# Side-chain swaps in a minibinder against a DUF371 protein

The target is a DUF371 domain-containing protein from the Methanomada group.

Target sequence: MDNKNKENTLKLQFKAMGHKNVKSTHKSTLELTKEDYLTPTGDCIVGINSTVAINDLQKEFKEQLKQGKSLKITLKCKDKETNEIYEDTIISKGSKDLILNHNTDMVIRKSTYICPRTLSINANKSAKDLNRDLIDCLKKENDLLIEFEILEV

Starting binder sequence: DIERRMKEAKAFLKKASGGRVTLEPLFDEKDGLYLIKVTSKKTGKSIEVLVDDAINPQAKKAIKEEVAENLQ

Predicted structure:
């Protein structure tokens, strides 16, 4: 079931799913995808079945990213077995060079590399840097809750 | 073992592009990334592809789409 994922042009909340193959060990990227599979080699992917991909972002949201504003990403996972909630936060930047036209994948990068899948660059965290308790929660196939917030800096 | 990954990445990119490209290895010292610049011989357009994406099965579909869309 799709969440209502739009409250204003600076914030967006949506969901994805964990998977038993989430490793979250990639040193330079972090990825969310609308696709419904994750193989053991997909070490940057932390969420599948995302309800949002780049082409679902409002035009105004994309324009703010293309102005180079920062993007705050909050990840939360509630463990259905224990009711514990684990979270992590990534700070990244937009860029005038972002393409922002991919239908399924969103990649957050510590580097400045841009391709159609790139959502943001210069992130302070990659998949490897995420809270391991959050990752263990996702490995149990719990839901991943995502918030994007554009910061005015 | 960057040589093995580069060889694999080049093979994939040459096949994905139909073989009508030049493939130039690049190293981005700022970010520590190995890339391949793929340039169409027909149009002169180019893209840069991360070596690690070009050998990643879950990224290959997206790269094929990027080649088809941006090098023609």
């Amino acid at each position: 079931m799709d969440n209502k994922n739009k409250e204003n042009t600076l914030k967006l909340q949506f969901k994805a799913m964990g998977h038993k193959n989430v490793k979250s060990t990639h040193k330079s990227t972090l990825e969310l995808t609308k696709e419904d599979y994750l193989t053991p080699t997909g070490d940057c992917i932390v969420g599948i079945n995302s309800t949002v991909a780049i082409n679902d972002l409002q035009k105004e949201f994309k324009e703010q990213l293309k102005q180079g504003k920062s993007l705050k990403i909050t990840l939360k996972c509630k463990d259905k077995e224990t009711n514990e909630i684990y979270e992590d936060t990534i700070i990244s930047k937009g860029s005038k060079d972002l393409i922002l036209n991919h239908n399924t994948d969103m990649v957050i990068r510590k580097s400045t590399y841009i391709c159609p899948r790139t959502l943001s660059i210069n992130a302070n965290k990659s998949a490897k840097d995420l809270n391991r308790d959050l990752i263990d929660c996702l490995k149990k196939e719990n839901d991943l809750l995502i918030e994007f917030e554009i910061l005015e800096v | 073992d960057i040589e093995r990954r580069m060889k694999e990445a080049k093979a994939f990119l040459k096949k994905a592009s139909g073989g009508r490209v030049t493939l130039e290895p690049l190293f981005d010292e700022k970010d520590g990334l190995y890339l391949i610049k793929v340039t169409s011989k027909k149009t002169g357009k180019s893209i840069e592809v991360l070596v690690d994406d070009a050998i990643n099965p879950q990224a290959k579909k997206a790269i094929k789409e990027e080649v088809a869309e941006n090098l023609q």

All structures and all effects of the swaps described here come from computational prediction, not from measurement.

Step 1. Leu50Glu, in the binder's third strand, leaves the modelled interaction about as strong as in the starting design. The leucine rests against the target's Tyr113. The glutamate keeps that contact, adds a backbone hydrogen bond to the same tyrosine and forms a salt bridge with the target's Arg109. These additions may only repay the cost of drawing a charged group out of water. The starting design remains the current lead.

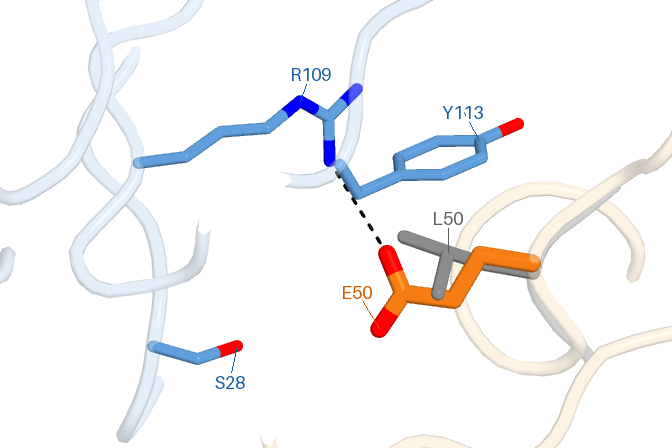
Leu50Glu beside target residues Ser28, Arg109 and Tyr113, with the old side chain in gray, the new one in orange and the target's residues in blue. Dashes in these pictures mark polar contacts in a single prediction; some don't hold up in repeat predictions, and the text doesn't count them.

Step 2. With Gln58Leu, in the binder's third helix, the modelled interaction gets much weaker. The glutamine lies against the target's Tyr37, Leu38 and Ile45, and hydrogen-bonds to the Tyr37 backbone and to both the backbone and side chain of Thr39. The leucine variant cannot be placed reliably on the target. Its side chain cannot form hydrogen bonds, which suggests that hydrophobic contact alone does not satisfy this loop.

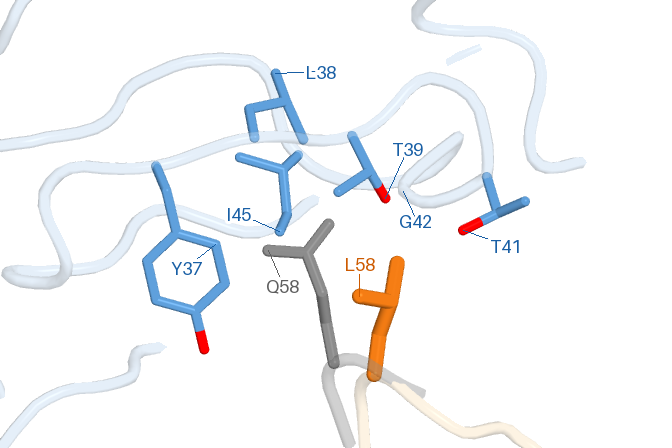
Gln58Leu among target residues Tyr37, Leu38, Thr39 and Ile45.

Step 3. Asn70Trp, near the end of the third helix, makes no appreciable difference to the modelled interaction. Neither residue holds a lasting contact with the target, so the large ring apparently finds no surface to cover. The swap is not kept.

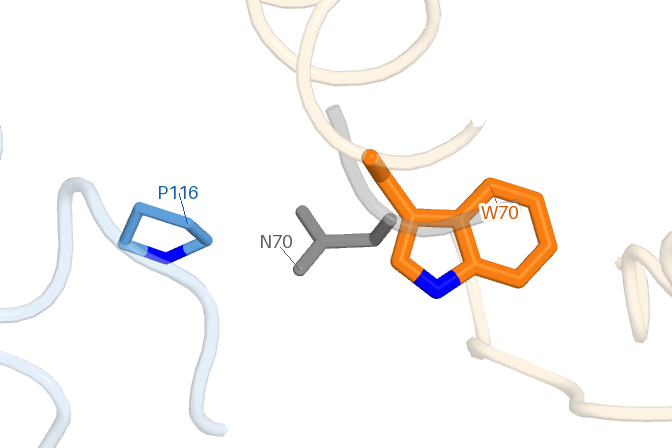
Asn70Trp, shown with the target's Pro116.

Step 4. After Lys61Arg, also in the third helix, the modelled interaction holds level. Lysine and arginine each form a salt bridge with the target's Glu35, and the shape of the positive group seems to matter little. The current lead keeps its lysine.

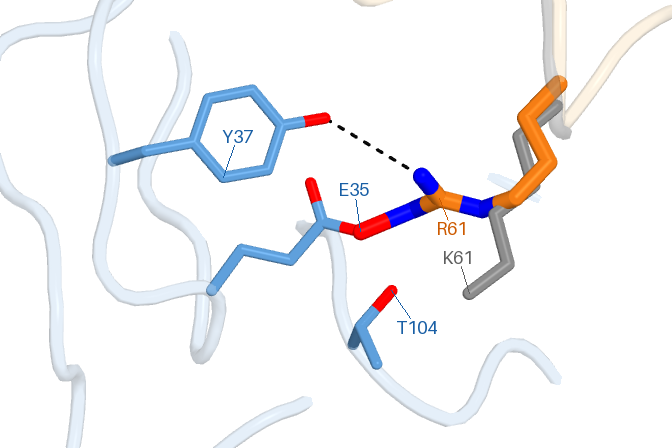
Lys61Arg near target residues Glu35, Tyr37 and Thr104.

Step 5. Leu50Lys makes the modelled interaction far weaker. Where the leucine sits against the target's Tyr113, the lysine variant yields no dependable arrangement of the complex. Charge is a plausible cause: glutamate at this position pairs with the target's Arg109 and is tolerated, whereas lysine would bring a like charge toward that arginine. Leucine stays.

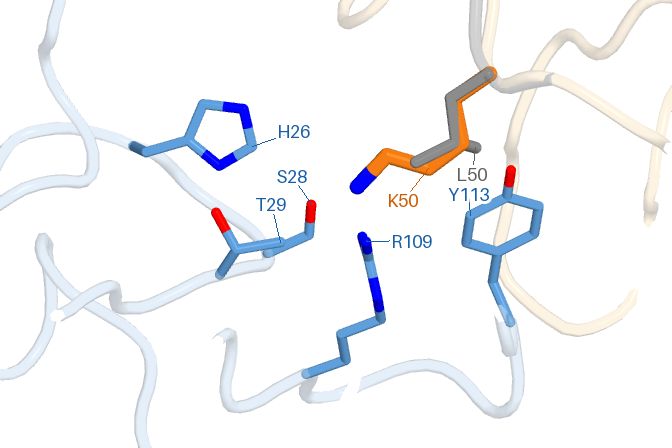
Leu50Lys laid onto the earlier design's pose, with target residues His26, Ser28, Thr29, Arg109 and Tyr113.

Step 6. With Gln58His, the modelled interaction gets much stronger. Like glutamine, histidine lies against the target's Tyr37, Leu38 and Ile45 and hydrogen-bonds to the backbone and side chain of Thr39. It gives up the bond to the Tyr37 backbone but gains contact with the target's Gly42. A flat, fairly rigid ring probably fits this loop more closely while still supplying polar atoms. This variant becomes the current lead.

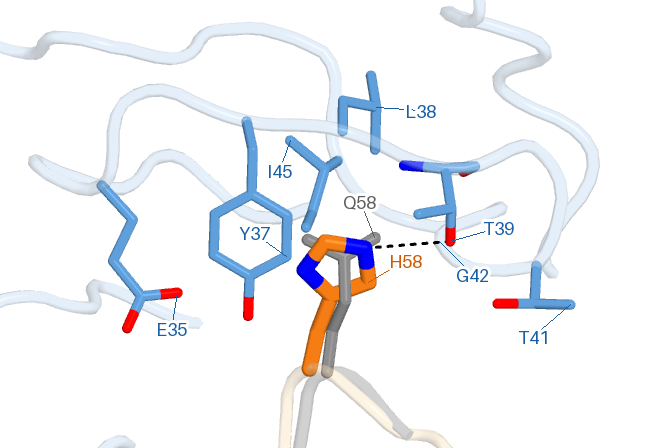
Gln58His among target residues Tyr37, Leu38, Thr39, Gly42 and Ile45.

Step 7. Asp53Glu, in the binder's second helix, strengthens the modelled interaction further. Both acids form salt bridges with the target's Arg109 and Arg117, so the partners are unchanged. Glutamate is longer by a methylene group, and the extra reach may let it meet the arginines with better geometry. The current lead now carries Asp53Glu/Gln58His.

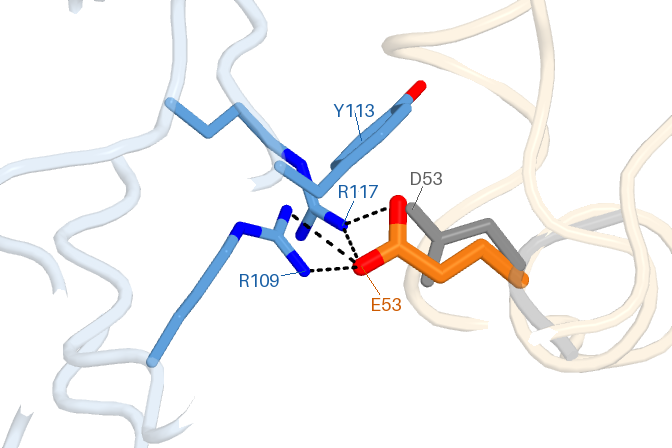
Asp53Glu with target residues Arg109, Tyr113 and Arg117.

Step 8. The modelled interaction gets much weaker with Lys30His, in a binder loop. Either side chain only grazes the target's Thr112. Elsewhere, the binder's Leu50 gains a backbone hydrogen bond to the target's Tyr113, while its His58 loses contact with the target's Gly42. These small shifts do not readily explain so large a decline, and the swap is dropped.

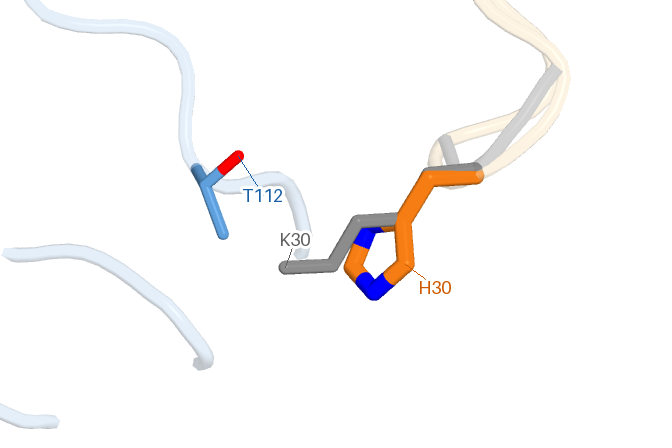
Lys30His beside the target's Thr112.

Step 9. Ala62Leu, in the third helix, weakens the modelled interaction sharply. The alanine fits against the target's His102 and Arg117, while the leucine meets Asp105 and Arg117. The binder's His58 gains a hydrogen bond to the target's Glu31 but loses its hold on Tyr37, Leu38 and the Thr39 backbone. New salt bridges, from binder Lys61 to target Glu35 and from binder Glu66 to target Arg117, do not compensate. The added bulk probably shifts the helix out of its seat, and alanine is retained.

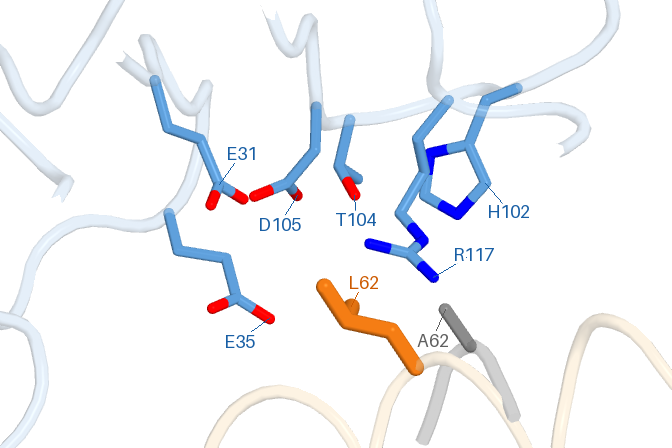
Ala62Leu with target residues Glu31, Glu35, His102, Asp105 and Arg117.

Step 10. Asn56Leu, in the loop before the third helix, gives a much weaker modelled interaction. The asparagine brushes the target's Thr41 and Gly42, and the leucine makes no persistent contact. The binder's His58 again parts from the target's Tyr37, Leu38 and Thr39 backbone. Asparagine often stabilizes turns and helix starts, so it may serve here to position the histidine. It stays in the current lead.

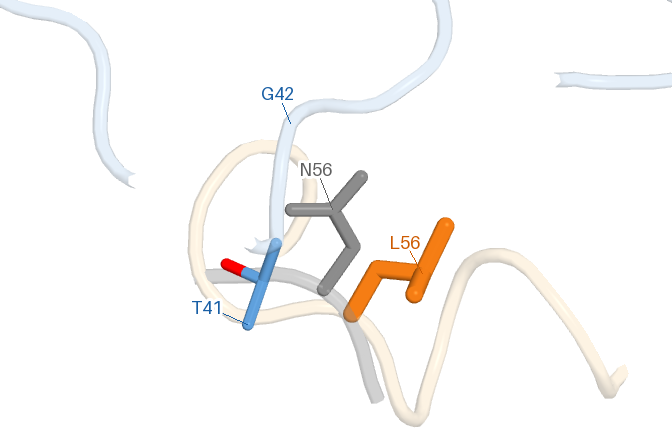
Asn56Leu near the target's Thr41 and Gly42.

Step 11. On making His58Ser, the modelled interaction becomes far weaker. The histidine's close fit to the target loop and its hydrogen bonds to Thr39 give way to glancing contacts with the target's Glu31, Cys44, Ile45 and Arg117. Binder Asp31 settles against target Thr112 and binder Lys61 pairs with target Glu35, without making up the loss. Serine is polar but presumably too short to fill the site, and histidine is kept.

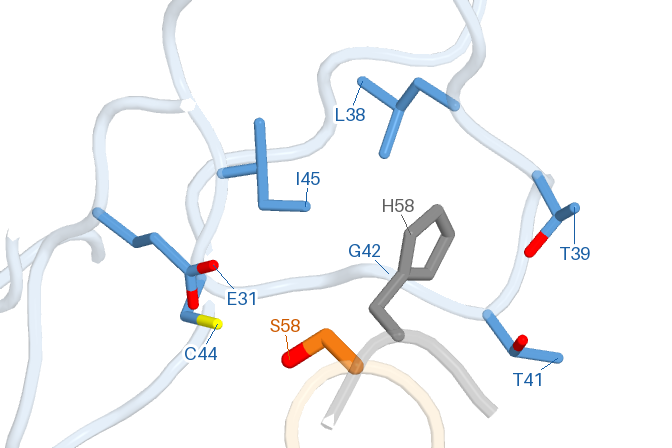
His58Ser among target residues Glu31, Leu38, Thr39, Cys44 and Ile45.

Step 12. Leu35Tyr, in the binder's second strand, greatly weakens the modelled interaction. The leucine presses against the target's Tyr113, whereas the tyrosine variant has no well-defined placement from which to read contacts. A longer, rigid aromatic side chain may not fit the space beside the target's ring. The swap is set aside.

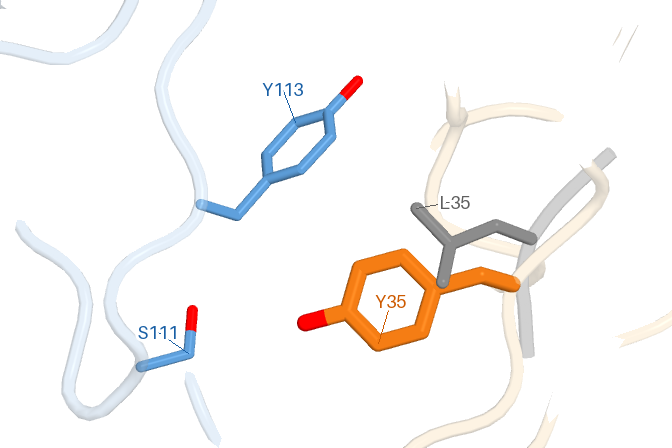
Leu35Tyr beside the target's Ser111 and Tyr113.

Step 13. A much weaker modelled interaction follows Leu33Ala, in the same strand. The leucine makes only light contact with the target's Ser28, Ser111 and Tyr113, and the alanine loses even that. The drop is larger than such contacts would suggest, so the leucine may also shield the edge of the interface or support the binder's own fold. The current lead is unchanged.

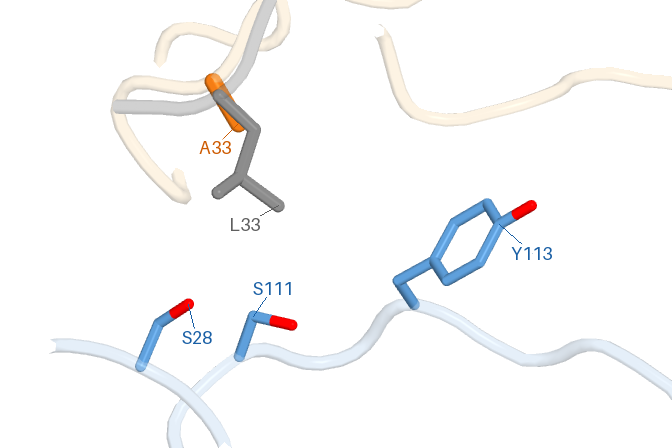
Leu33Ala with target residues Ser28, Ser111 and Tyr113.

Step 14. Leu33Pro likewise leaves the modelled interaction far weaker. In place of a complex where leucine skims the target's Ser28, Ser111 and Tyr113, the prediction offers no trustworthy arrangement. Like alanine, proline lacks leucine's reach, and it may also distort the strand because its backbone is constrained and has no amide hydrogen. Leucine again stays.

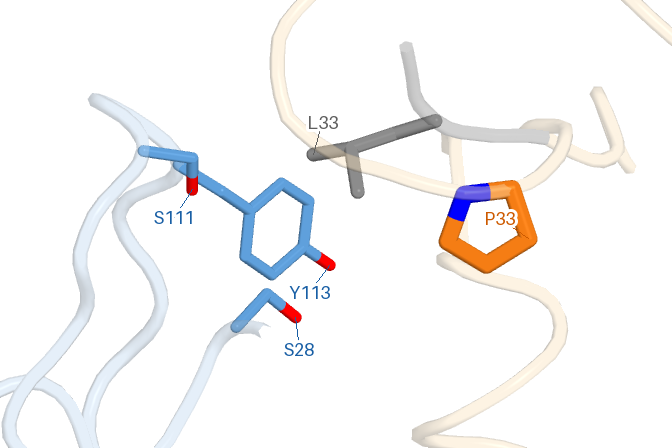
Leu33Pro with target residues Ser28, Ser111 and Tyr113.

Step 15. With Lys30Asn, the modelled interaction weakens greatly. The lysine's faint contact with the target's Thr112 disappears, and the binder's His58 loses contact with the target's Gly42, as in step 8. Both replacements shorten the side chain and remove a full positive charge. Either property could matter, but the contacts do not settle the cause. Lysine is retained.

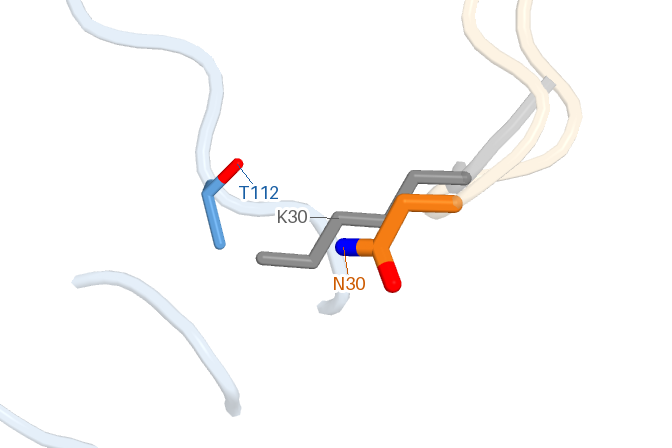
Lys30Asn beside the target's Thr112.

Step 16. Glu66Trp, in the third helix, makes the modelled interaction stronger. In the current lead the glutamate only just reaches the target's Cys115 and Pro116, while the tryptophan lies firmly against both. The binder's Leu50 also gains a backbone hydrogen bond to the target's Tyr113. Aromatic rings stack well on proline, and the broad indole probably suits this nonpolar patch better than a carboxylate does. The swap joins the current lead.

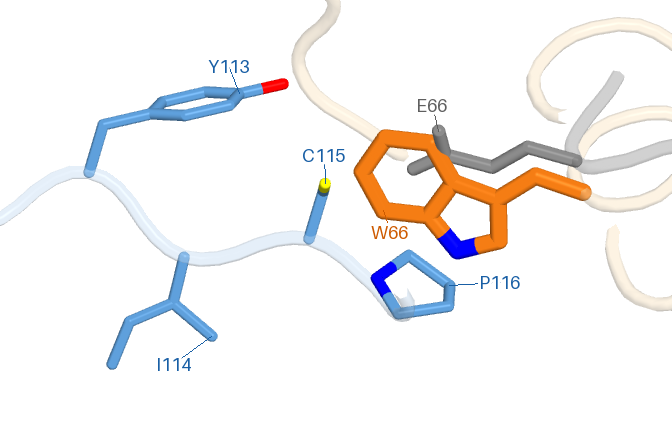
Glu66Trp with target residues Tyr113, Ile114, Cys115 and Pro116.

Step 17. Ile36Val, in the second strand, leaves the modelled interaction essentially unchanged. Neither residue engages the target in a sustained way, and valine preserves the branched, strand-favoring character of isoleucine. The swap is not carried forward.

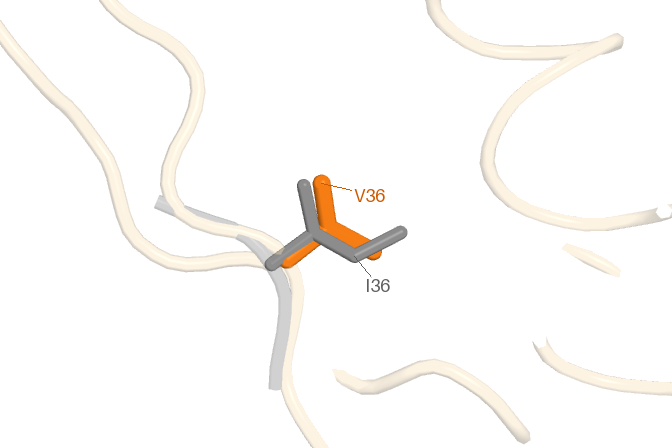
Ile36Val, with no target residue close enough to be drawn.

Step 18. The modelled interaction stays about the same with Val49Leu, in the third strand. Both residues sit at the fringe of the target's Tyr113. The neighboring binder residue Leu50 loses its backbone hydrogen bond to that tyrosine at no evident cost, which suggests that this bond contributes little to the gain in step 16. Valine stays.

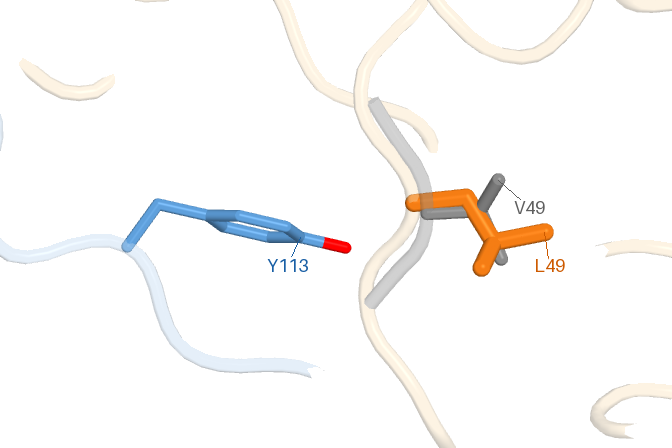
Val49Leu beside the target's Tyr113.

Step 19. With Ala62Gln, the modelled interaction gets weaker. The glutamine keeps alanine's contacts with the target's His102 and Arg117 and adds a hydrogen bond to Glu35, while the binder's Asn56 gains one to the backbone of the target's Thr41. The contacts alone therefore do not explain the decline. Taken with step 9, it suggests that the helix sits best with a small side chain here. The swap is dropped.

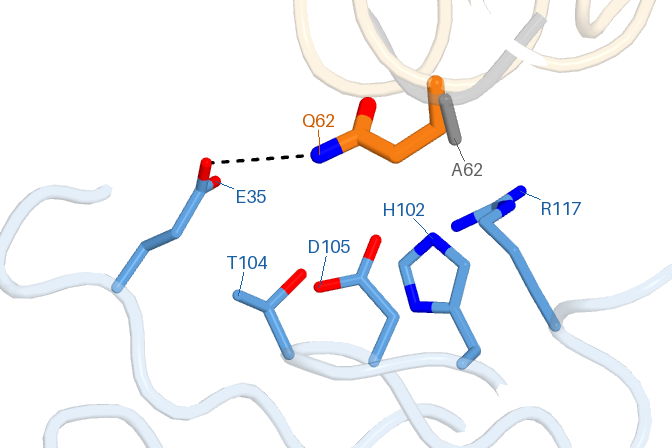
Ala62Gln with target residues Glu35, His102, Thr104, Asp105 and Arg117.

The best design of the series is the current lead from step 16, Asp53Glu/Gln58His/Glu66Trp. Its modelled interaction is much stronger than that of the starting design, and its interface is predicted with confidence.

Final binder sequence: DIERRMKEAKAFLKKASGGRVTLEPLFDEKDGLYLIKVTSKKTGKSIEVLVDEAINPHAKKAIKEWVAENLQ

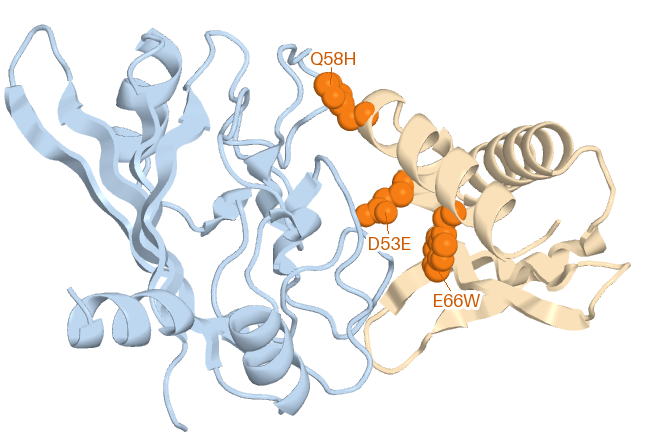
The whole final complex, with the target in pale blue, the binder in pale orange and the side chains that differ from the start as orange spheres.

Against this target, the predictions favor a third helix that presents three different kinds of side chain. Binder position 58 needs both enough size to fit the target loop from Tyr37 to Ile45 and polar atoms to bond with Thr39: histidine does best, glutamine comes next, and leucine and serine fare poorly. Position 62 does best as a small alanine against the target's His102 and Arg117. Position 66 benefits from a broad aromatic ring over the target's Cys115 and Pro116, although the same ring at position 70 adds nothing.

Beside that helix, the predictions favor an acid at binder position 53, with glutamate ahead of aspartate, to pair with the target's Arg109 and Arg117. The target's Tyr113 is held by the binder's Leu35 and Leu50, with backbone hydrogen bonds from Glu48 and Leu50, and glutamate is also tolerated at 50. The binder's Asp31 rests on the target's Ser111 and hydrogen-bonds to Thr112, though no swap tests position 31 or 48.

The changes to avoid in the binder are lysine at 50, tyrosine at 35 and added bulk at 62. The predictions also favor keeping its Lys30, Leu33 and Asn56, which hardly meet the target yet are costly to replace in every swap tried. An extra salt bridge or hydrogen bond does not by itself promise a stronger modelled interaction, particularly when it comes at the expense of the fit around the binder's His58.